User: The target is a flavin reductase like domain-containing protein from Actinomycetes, and the binder is a 70-residue minibinder.

Target sequence: MPGAGPAGLGVTAADFRAFMGTFPSGVAIVTAVDPGGRPFGLTCSSVSSVATDPPTLLVCLRSASPTLAALRARAAFSVNLLHDEGRAAAELFASGDPDRFERIPWRRNDSTGGPHLTEHAHAIADCDVAGTTRVGDHMVVFGRVMRVRWGGAGPAVSPSPLLYGLRQYSSWRVAGASR

Starting binder: EIEVLLTEGEKKFVEEMSETGQLTAEELKAYLEVLAASDARRKRKGQKRYKAIEYKDENGEPRIKLERVD

Structure prediction before any mutation:
């Protein structure tokens, strides 16, 4: 297919997905709690640093996502950055399984944000919603980072993050290590 | 039509988002469908049963209203 989309409007969705698929990322689960206390969560690889002062990140979620609705209701969410043993959690929270929070351990968050996936995340950020912008069928959600919680050994120990790219999950290898 | 158990907080959230247009009817239905799918497994105090009804407002925009069932 040529590089032009329908009616000459530029890049096709397929070409765009192929392009982005060659840009690997970490993997997160965005979590929230609705006004009734119900937990929500969704696997997200569209996480980016925005600014350091104030500390701000963004996540991108489909606008029809129930997790997005919950995070907007409370104006708060958490970003659970998965370690390389967290692939099963990533697949579960991408699957649409309505029982996802019954299948893995999680902890209720006593501050701003959503559930903490402490066994699968190497770091967790609790965020207030600082703004949202709709783009097509997605929402860009800006989060002011209010608190960071580090897994096990803390920030001084390099994590082994879960990665996604080239349509597959992978793990980080230490530079110079033998193959 | 979706039937769902909602707390007062959830009911007010749905009504506010629908009235202000901050969530579309499609987005609200997706949220309510998750709640409805899990209701048999939840025993939460303060819930009441509602029927979610889609209607078009004066401008033809789809909206959600909640009617008490019992």
């Amino acid at each position: 297919m040529p590089g032009a989309g329908p009616a000459g409007l530029g890049v096709t969705a397929a070409d765009f997905r192929a392009f982005m698929g060659t840009f690997p990322s970490g993997v997160a689960i965005v979590t929230a709690v609705d006004p009734g206390g119900r937990p929500f969560g969704l696997t997200c690889s569209s996480v980016s640093s925005v600014a350091t002062d104030p500390p701000t990140l963004l996540v991108c979620l489909r606008s029809a996502s129930p997790t997005l609705a919950a995070l907007r209701a409370r104006a708060a969410f958490s970003v659970n950055l998965l370690h390389d043993e967290g692939r099963a959690a990533a697949e579960l929270f991408a699957s649409g399984d309505p029982d996802r929070f019954e299948r893995i351990p999680w902890r209720r968050n006593d501050s701003t944000g959503g559930p903490h996936l402490t066994e699968h995340a190497h770091a967790i950020a609790d965020c207030d919603v600082a703004g949202t912008t709709r783009v097509g069928d997605h929402m860009v959600v800006f989060g002011r980072v209010m608190r960071v919680r580090w897994g096990g050994a803390g920030p001084a120990v390099s994590p082994s993050p879960l990665l996604y790219g080239l349509r597959q999950y992978s793990s980080w290898r230490v530079a110079g290590a033998s193959r | 039509e979706i039937e769902v158990l909602l707390t007062e907080g959830e009911k007010k959230f749905v009504e506010e988002m629908s009235e202000t247009g901050q969530l579309t009817a499609e987005e609200l239905k997706a949220y309510l469908e998750v709640l409805a799918a899990s209701d048999a497994r939840r025993k939460r105090k303060g819930q009441k049963r509602y029927k979610a009804i889609e209607y078009k407002d004066e401008n033809g925009e789809p909206r959600i209203k909640l009617e008490r069932v019992d």

Where does the binder sit?

Expert: It covers the target's strand-and-loop stretch from Asp34 to Phe40, which includes Arg38, and a loop and helix from Ser63 to Ala73. Target Asp99 and Arg134 offer further charges. All structures and binding outcomes here are computed predictions, not measurements.

User: The first mutant changes binder Leu5 to Val, Phe13 to Val and Tyr31 to His. Leu5 has a backbone hydrogen bond to target Arg38, and Phe13 rests on target Pro35 and Ala73. Tyr31 hydrogen-bonds to target Asp34 and touches Phe40 and Ala69. A help, a hindrance, or neither?

Expert: A predicted hindrance, so the starting binder remains the template, meaning the best design so far. No reliable pose emerges. Smaller side chains may lose packing, but no single edit can be blamed.

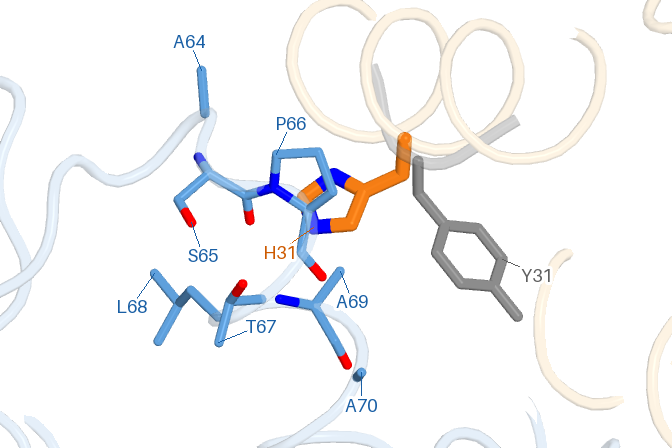
Tyr31 to His, overlaid on the earlier pose near target Pro66 and Ala69, with the old side chain gray, the new one orange and target residues blue. The close-ups each come from a single predicted structure, whose polar contacts are dashed; only those that persist from model to model count as bonds in the text.

User: Binder Leu35, in helix 2, lies against target Arg38 and Phe40. Would Leu35 to Ala bind more weakly than the template, or more strongly?

Expert: More weakly, by prediction, and its placement is uncertain. Alanine is probably too short to cover the aromatic ring and the arginine's hydrocarbon stem.

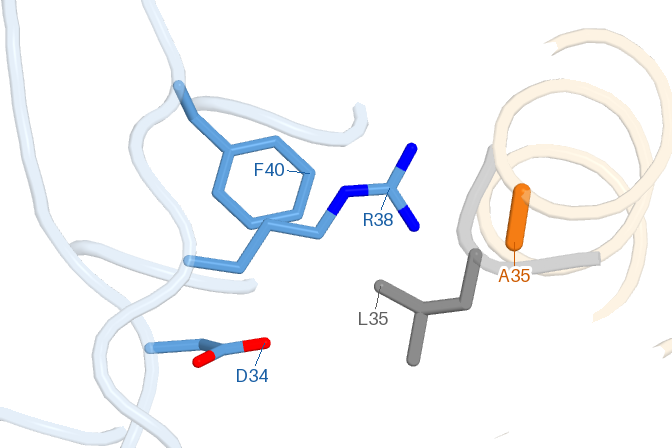
Leu35 to Ala, with target Asp34, Arg38 and Phe40.

User: Binder Gln47, in a loop, only grazes target Arg38. Would you expect Gln47 to Ile to help engagement?

Expert: No, it is expected to hinder it. The mutant has no dependable pose, and so faint an original contact does not explain why.

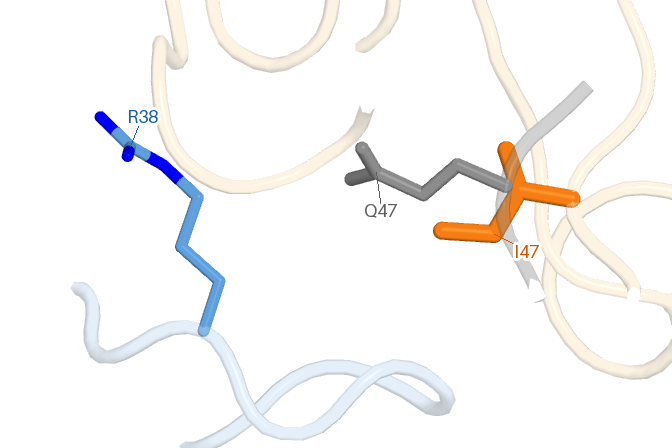
Gln47 to Ile, with target Arg38.

User: Binder Val34, in helix 2, presses on target Phe40 and Pro66. Does Val34 to Ala tend to improve or spoil binding?

Expert: It improves predicted binding greatly, and this mutant becomes the template. Ala34 keeps Pro66 and leaves Phe40, while binder Glu10 gains target Pro35. The smaller side chain may let the helix settle more comfortably.

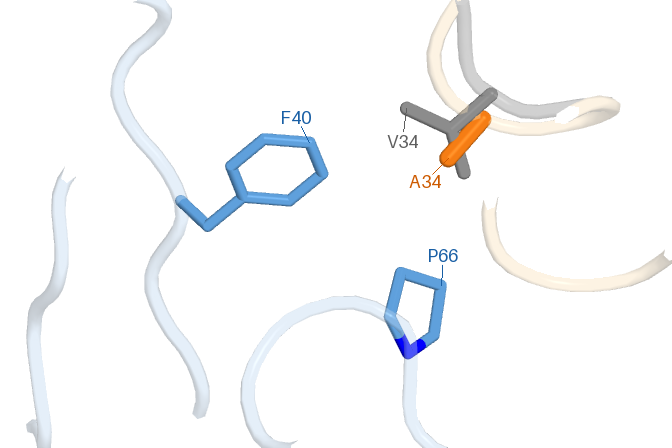
Val34 to Ala, with target Phe40 and Pro66.

User: This mutant combines Glu10 to Ile, Tyr31 to Leu and Arg41 to Trp. Binder Glu10, in helix 1, lies along target Asp34, Pro35 and Gly36 and salt-bridges Arg38. Binder Tyr31 hydrogen-bonds to target Asp34, and binder Arg41 pairs with target Asp99. Gain, loss, or neutral?

Expert: A large predicted loss, with no trustworthy pose. Replacing these polar interactions with hydrophobic groups may leave target charges without partners, though the edits' effects cannot be separated.

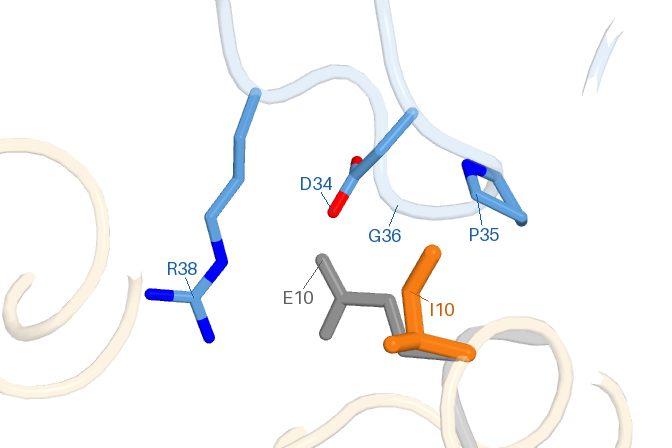
Glu10 to Ile, overlaid on the earlier pose beside target Asp34, Pro35, Gly36 and Arg38.

User: Binder Ala34 touches target Pro66. Is Ala34 to Ser harmful or helpful?

Expert: Very harmful, according to the prediction. Serine still reaches Pro66, so the cost may come from burying a hydroxyl against a nonpolar ring. Together with valine's result, this suggests the position needs something both small and nonpolar.

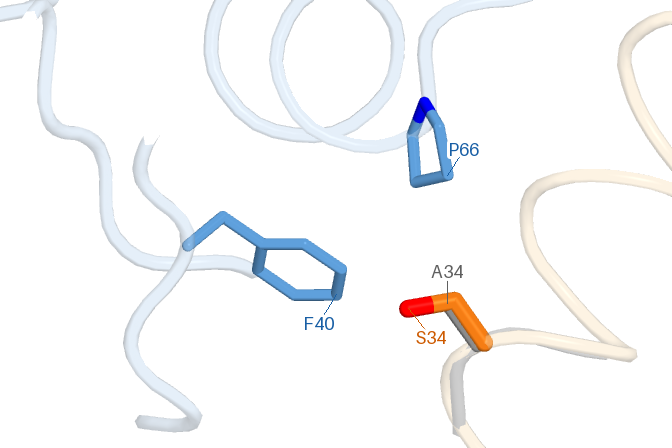
Ala34 to Ser, with target Phe40 and Pro66.

User: Binder Thr7, in a loop, sits against target Gly36. What is your verdict on Thr7 to Ile?

Expert: Neither help nor hindrance, as modelled, so the template keeps threonine. Isoleucine also meets Gly36, suggesting the hydroxyl is dispensable. Binder Leu5 loses its bond to target Arg38, and binder Glu10 its packing against target Asp34 and Pro35, without evident net cost.

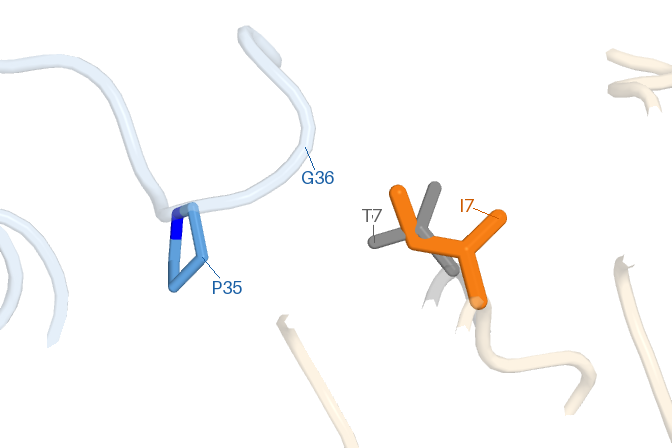
Thr7 to Ile, with target Pro35 and Gly36.

User: Binder Leu23, in the loop before helix 2, leans on target Arg72. Would Leu23 to Met bind more weakly or more strongly?

Expert: More strongly, the prediction says, and the edit joins the template. Met23 contacts target Ala69 instead, perhaps because its flexible, unbranched chain fits that helix better. The gain comes despite binder Arg44 losing its contacts with target Gly36 and Arg38.

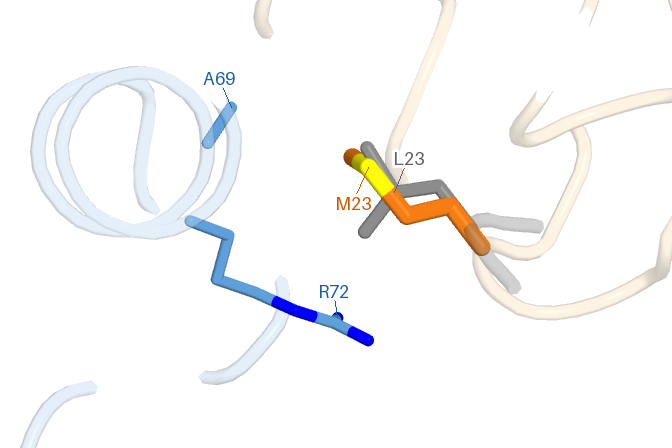
Leu23 to Met, with target Ala69 and Arg72.

User: Binder Ser38, in a loop, hydrogen-bonds to target Arg38. Would you expect Ser38 to Met to help?

Expert: No, predicted engagement seems unaffected, and serine stays. Methionine lies against target Arg38 and Phe40, binder Phe13 picks up target Pro35, and binder Arg44 recovers its contacts. These additions may just offset the lost serine bond.

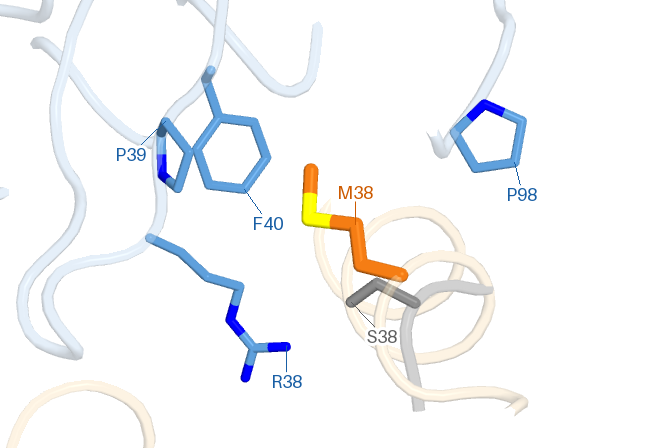
Ser38 to Met, with target Arg38, Pro39, Phe40 and Pro98.

User: In helix 3, binder Asp39 salt-bridges target Arg38, and binder Arg41 pairs with target Asp99 and Glu102. Binder Arg44, in the following loop, has no stable partner. Do Asp39 to Pro, Arg41 to Gly and Arg44 to Met together improve or spoil binding?

Expert: They improve computed binding, and all three enter the template. Pro39 rests on target Asp99 and Glu102, Gly41 makes a backbone hydrogen bond to target Arg38, and Met44 brushes target Gly36. Arg38 also gains packing from binder Glu10 and loses a backbone bond from binder Leu35. A closer fit may outweigh the lost salt bridges, but the credit belongs to the set.

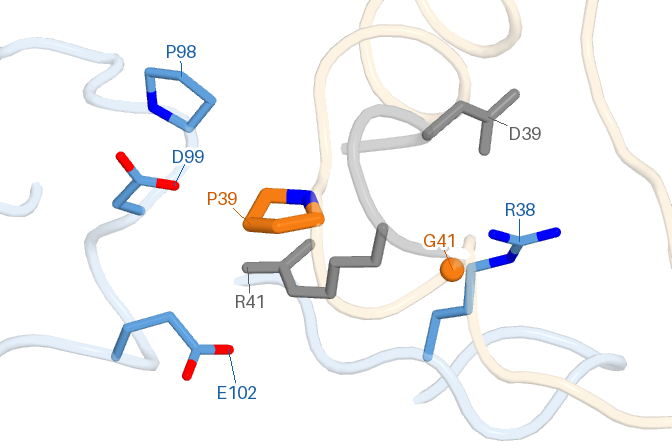
Asp39 to Pro and Arg41 to Gly, with the old binder overlaid on the new pose near target Arg38, Asp99 and Glu102.

User: Binder Gln22, in a loop, has a backbone hydrogen bond to target Arg72. Label Gln22 to Lys as gain, loss, or neutral.

Expert: Neutral in the prediction, so it is not kept. The bond persists, probably because it does not depend on the binder's side chain. Binder Met44 also comes against target Arg38.

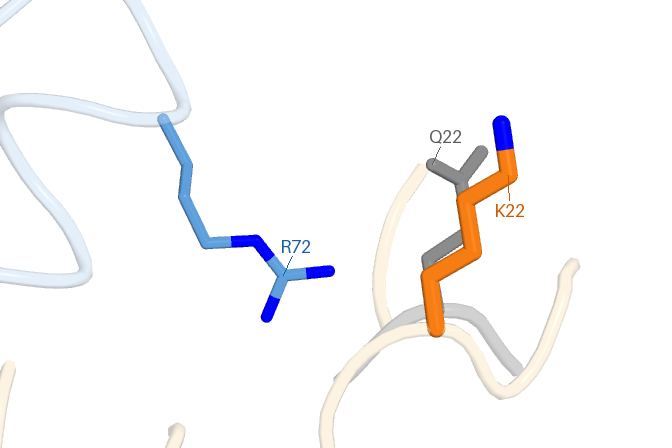
Gln22 to Lys, with target Arg72.

User: Binder Leu35 still covers target Arg38 and Phe40. Is Leu35 to Gly harmful or helpful?

Expert: Harmful, as modelled. Glycine makes a backbone bond to Arg38, and binder Met44 reaches target Gly37 and Arg38, but leucine's packing disappears and binder Ala30 leaves target Ala64. As with alanine here, missing hydrophobic bulk is the likely cause.

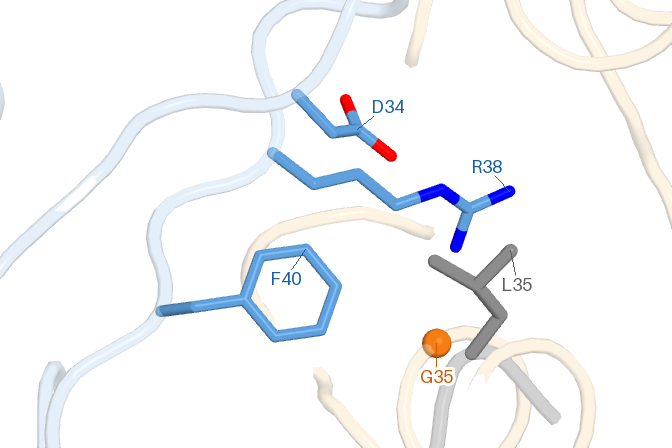
Leu35 to Gly, with target Asp34, Arg38 and Phe40.

User: Binder Gly9, in helix 1, scarcely reaches target Pro35. Is Gly9 to Ala a help, a hindrance, or neither?

Expert: Neither, by prediction, and glycine stays. The new methyl meets Pro35 and binder Met44 meets target Arg38, but these contacts apparently add little.

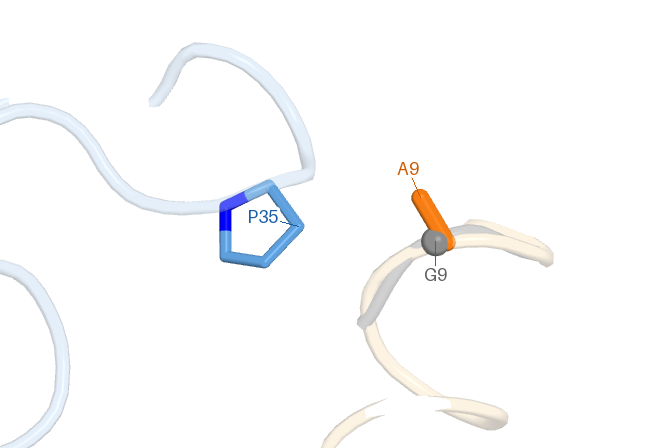
Gly9 to Ala, with target Pro35.

User: Binder Glu27, in helix 2, hydrogen-bonds to target Ser63, touches Ala64 and salt-bridges Arg134. Would Glu27 to Tyr bind more weakly or more strongly?

Expert: Far more weakly, the prediction indicates, with no settled pose. A bulky neutral ring cannot replace the salt bridge and may crowd the target's loop.

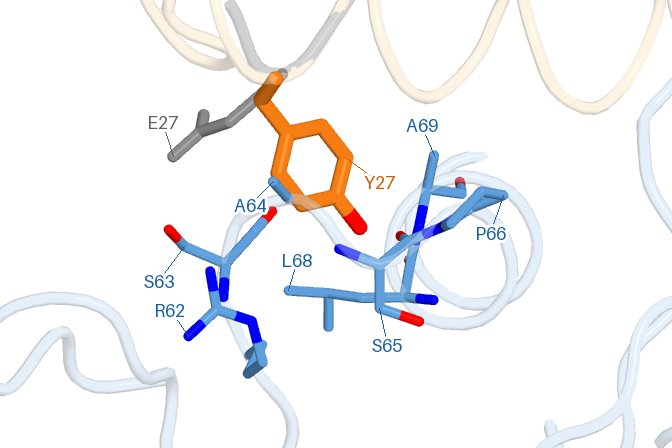
Glu27 to Tyr, overlaid on the earlier pose near target Ser63, Ala64 and Pro66.

User: Binder Glu10 and Glu27 pair with target Arg38 and Arg134 respectively, while binder Ala37, in helix 2, skims target Pro98. Would you expect Glu10 to Trp, Glu27 to His and Ala37 to Leu together to help?

Expert: No, they are expected to hinder engagement severely, and the binder's placement is unclear. Losing both carboxylates while adding bulk is a plausible cause, although each edit's share is unknown.

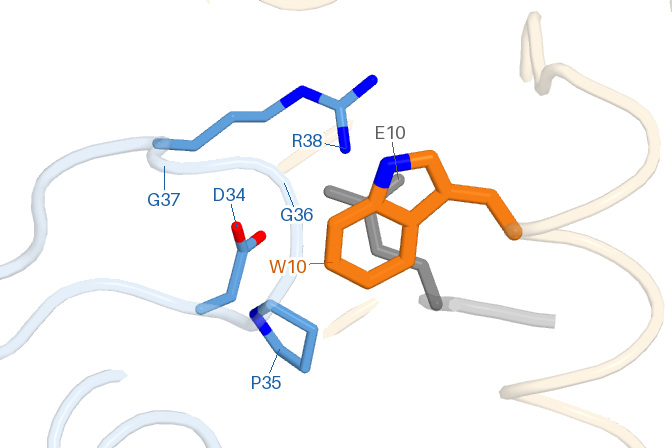
Glu10 to Trp, with the target stretch from Asp34 through Arg38.

User: Binder Gln47 still only grazes target Arg38. On the present template, does Gln47 to Ile improve or spoil binding?

Expert: It seems to do neither in the prediction, so glutamine stays. Ile47 has no lasting target contact, while binder Met44 gains target Arg38. The same edit is unfavorable on the starting binder, so its effect appears to depend on the surrounding sequence.

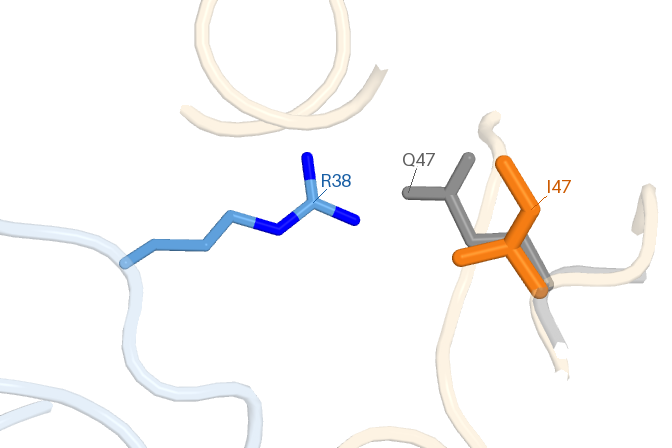
Gln47 to Ile, beside target Arg38.

User: Which design comes out best, and what does this target want from a binder?

Expert: The best carries Leu23 to Met, Val34 to Ala, Asp39 to Pro, Arg41 to Gly and Arg44 to Met. Its predicted binding is far better than the starting binder's, and its interface is modelled with confidence.

Final binder: EIEVLLTEGEKKFVEEMSETGQMTAEELKAYLEALAASPAGRKMKGQKRYKAIEYKDENGEPRIKLERVD

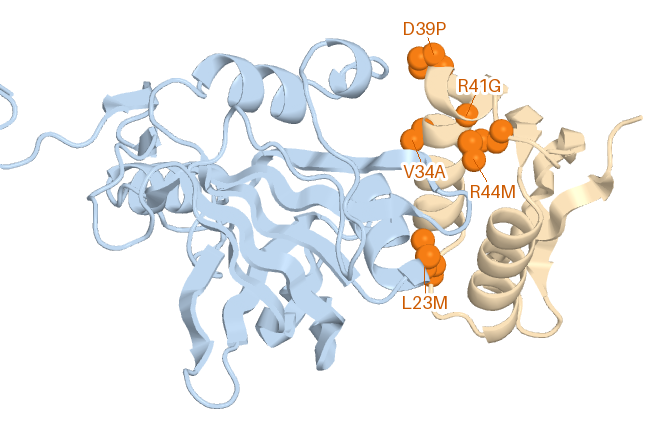
The final complex, with the target pale blue, the binder pale orange and side chains that differ from the start as orange spheres.

The predictions favor a closely fitted binder helix 2: Glu27 to pair with target Arg134 and Ser63, a small nonpolar Ala34 against target Pro66, and a larger hydrophobic Leu35 over target Arg38 and Phe40. They also favor flexible Met23 against target Ala69 and, as a group, binder Pro39, Gly41 and Met44.

The binder's acidic Glu10 and aromatic Phe13 and Tyr31 line the target's stretch from Asp34 to Phe40 and look worth keeping, though that evidence comes only from combined edits. Binder positions 7, 9, 22 and 38 tolerate the replacements tried, without benefit.

The predictions argue against valine or serine at binder position 34, shrinking Leu35, and trading the interface glutamates for bulky uncharged side chains.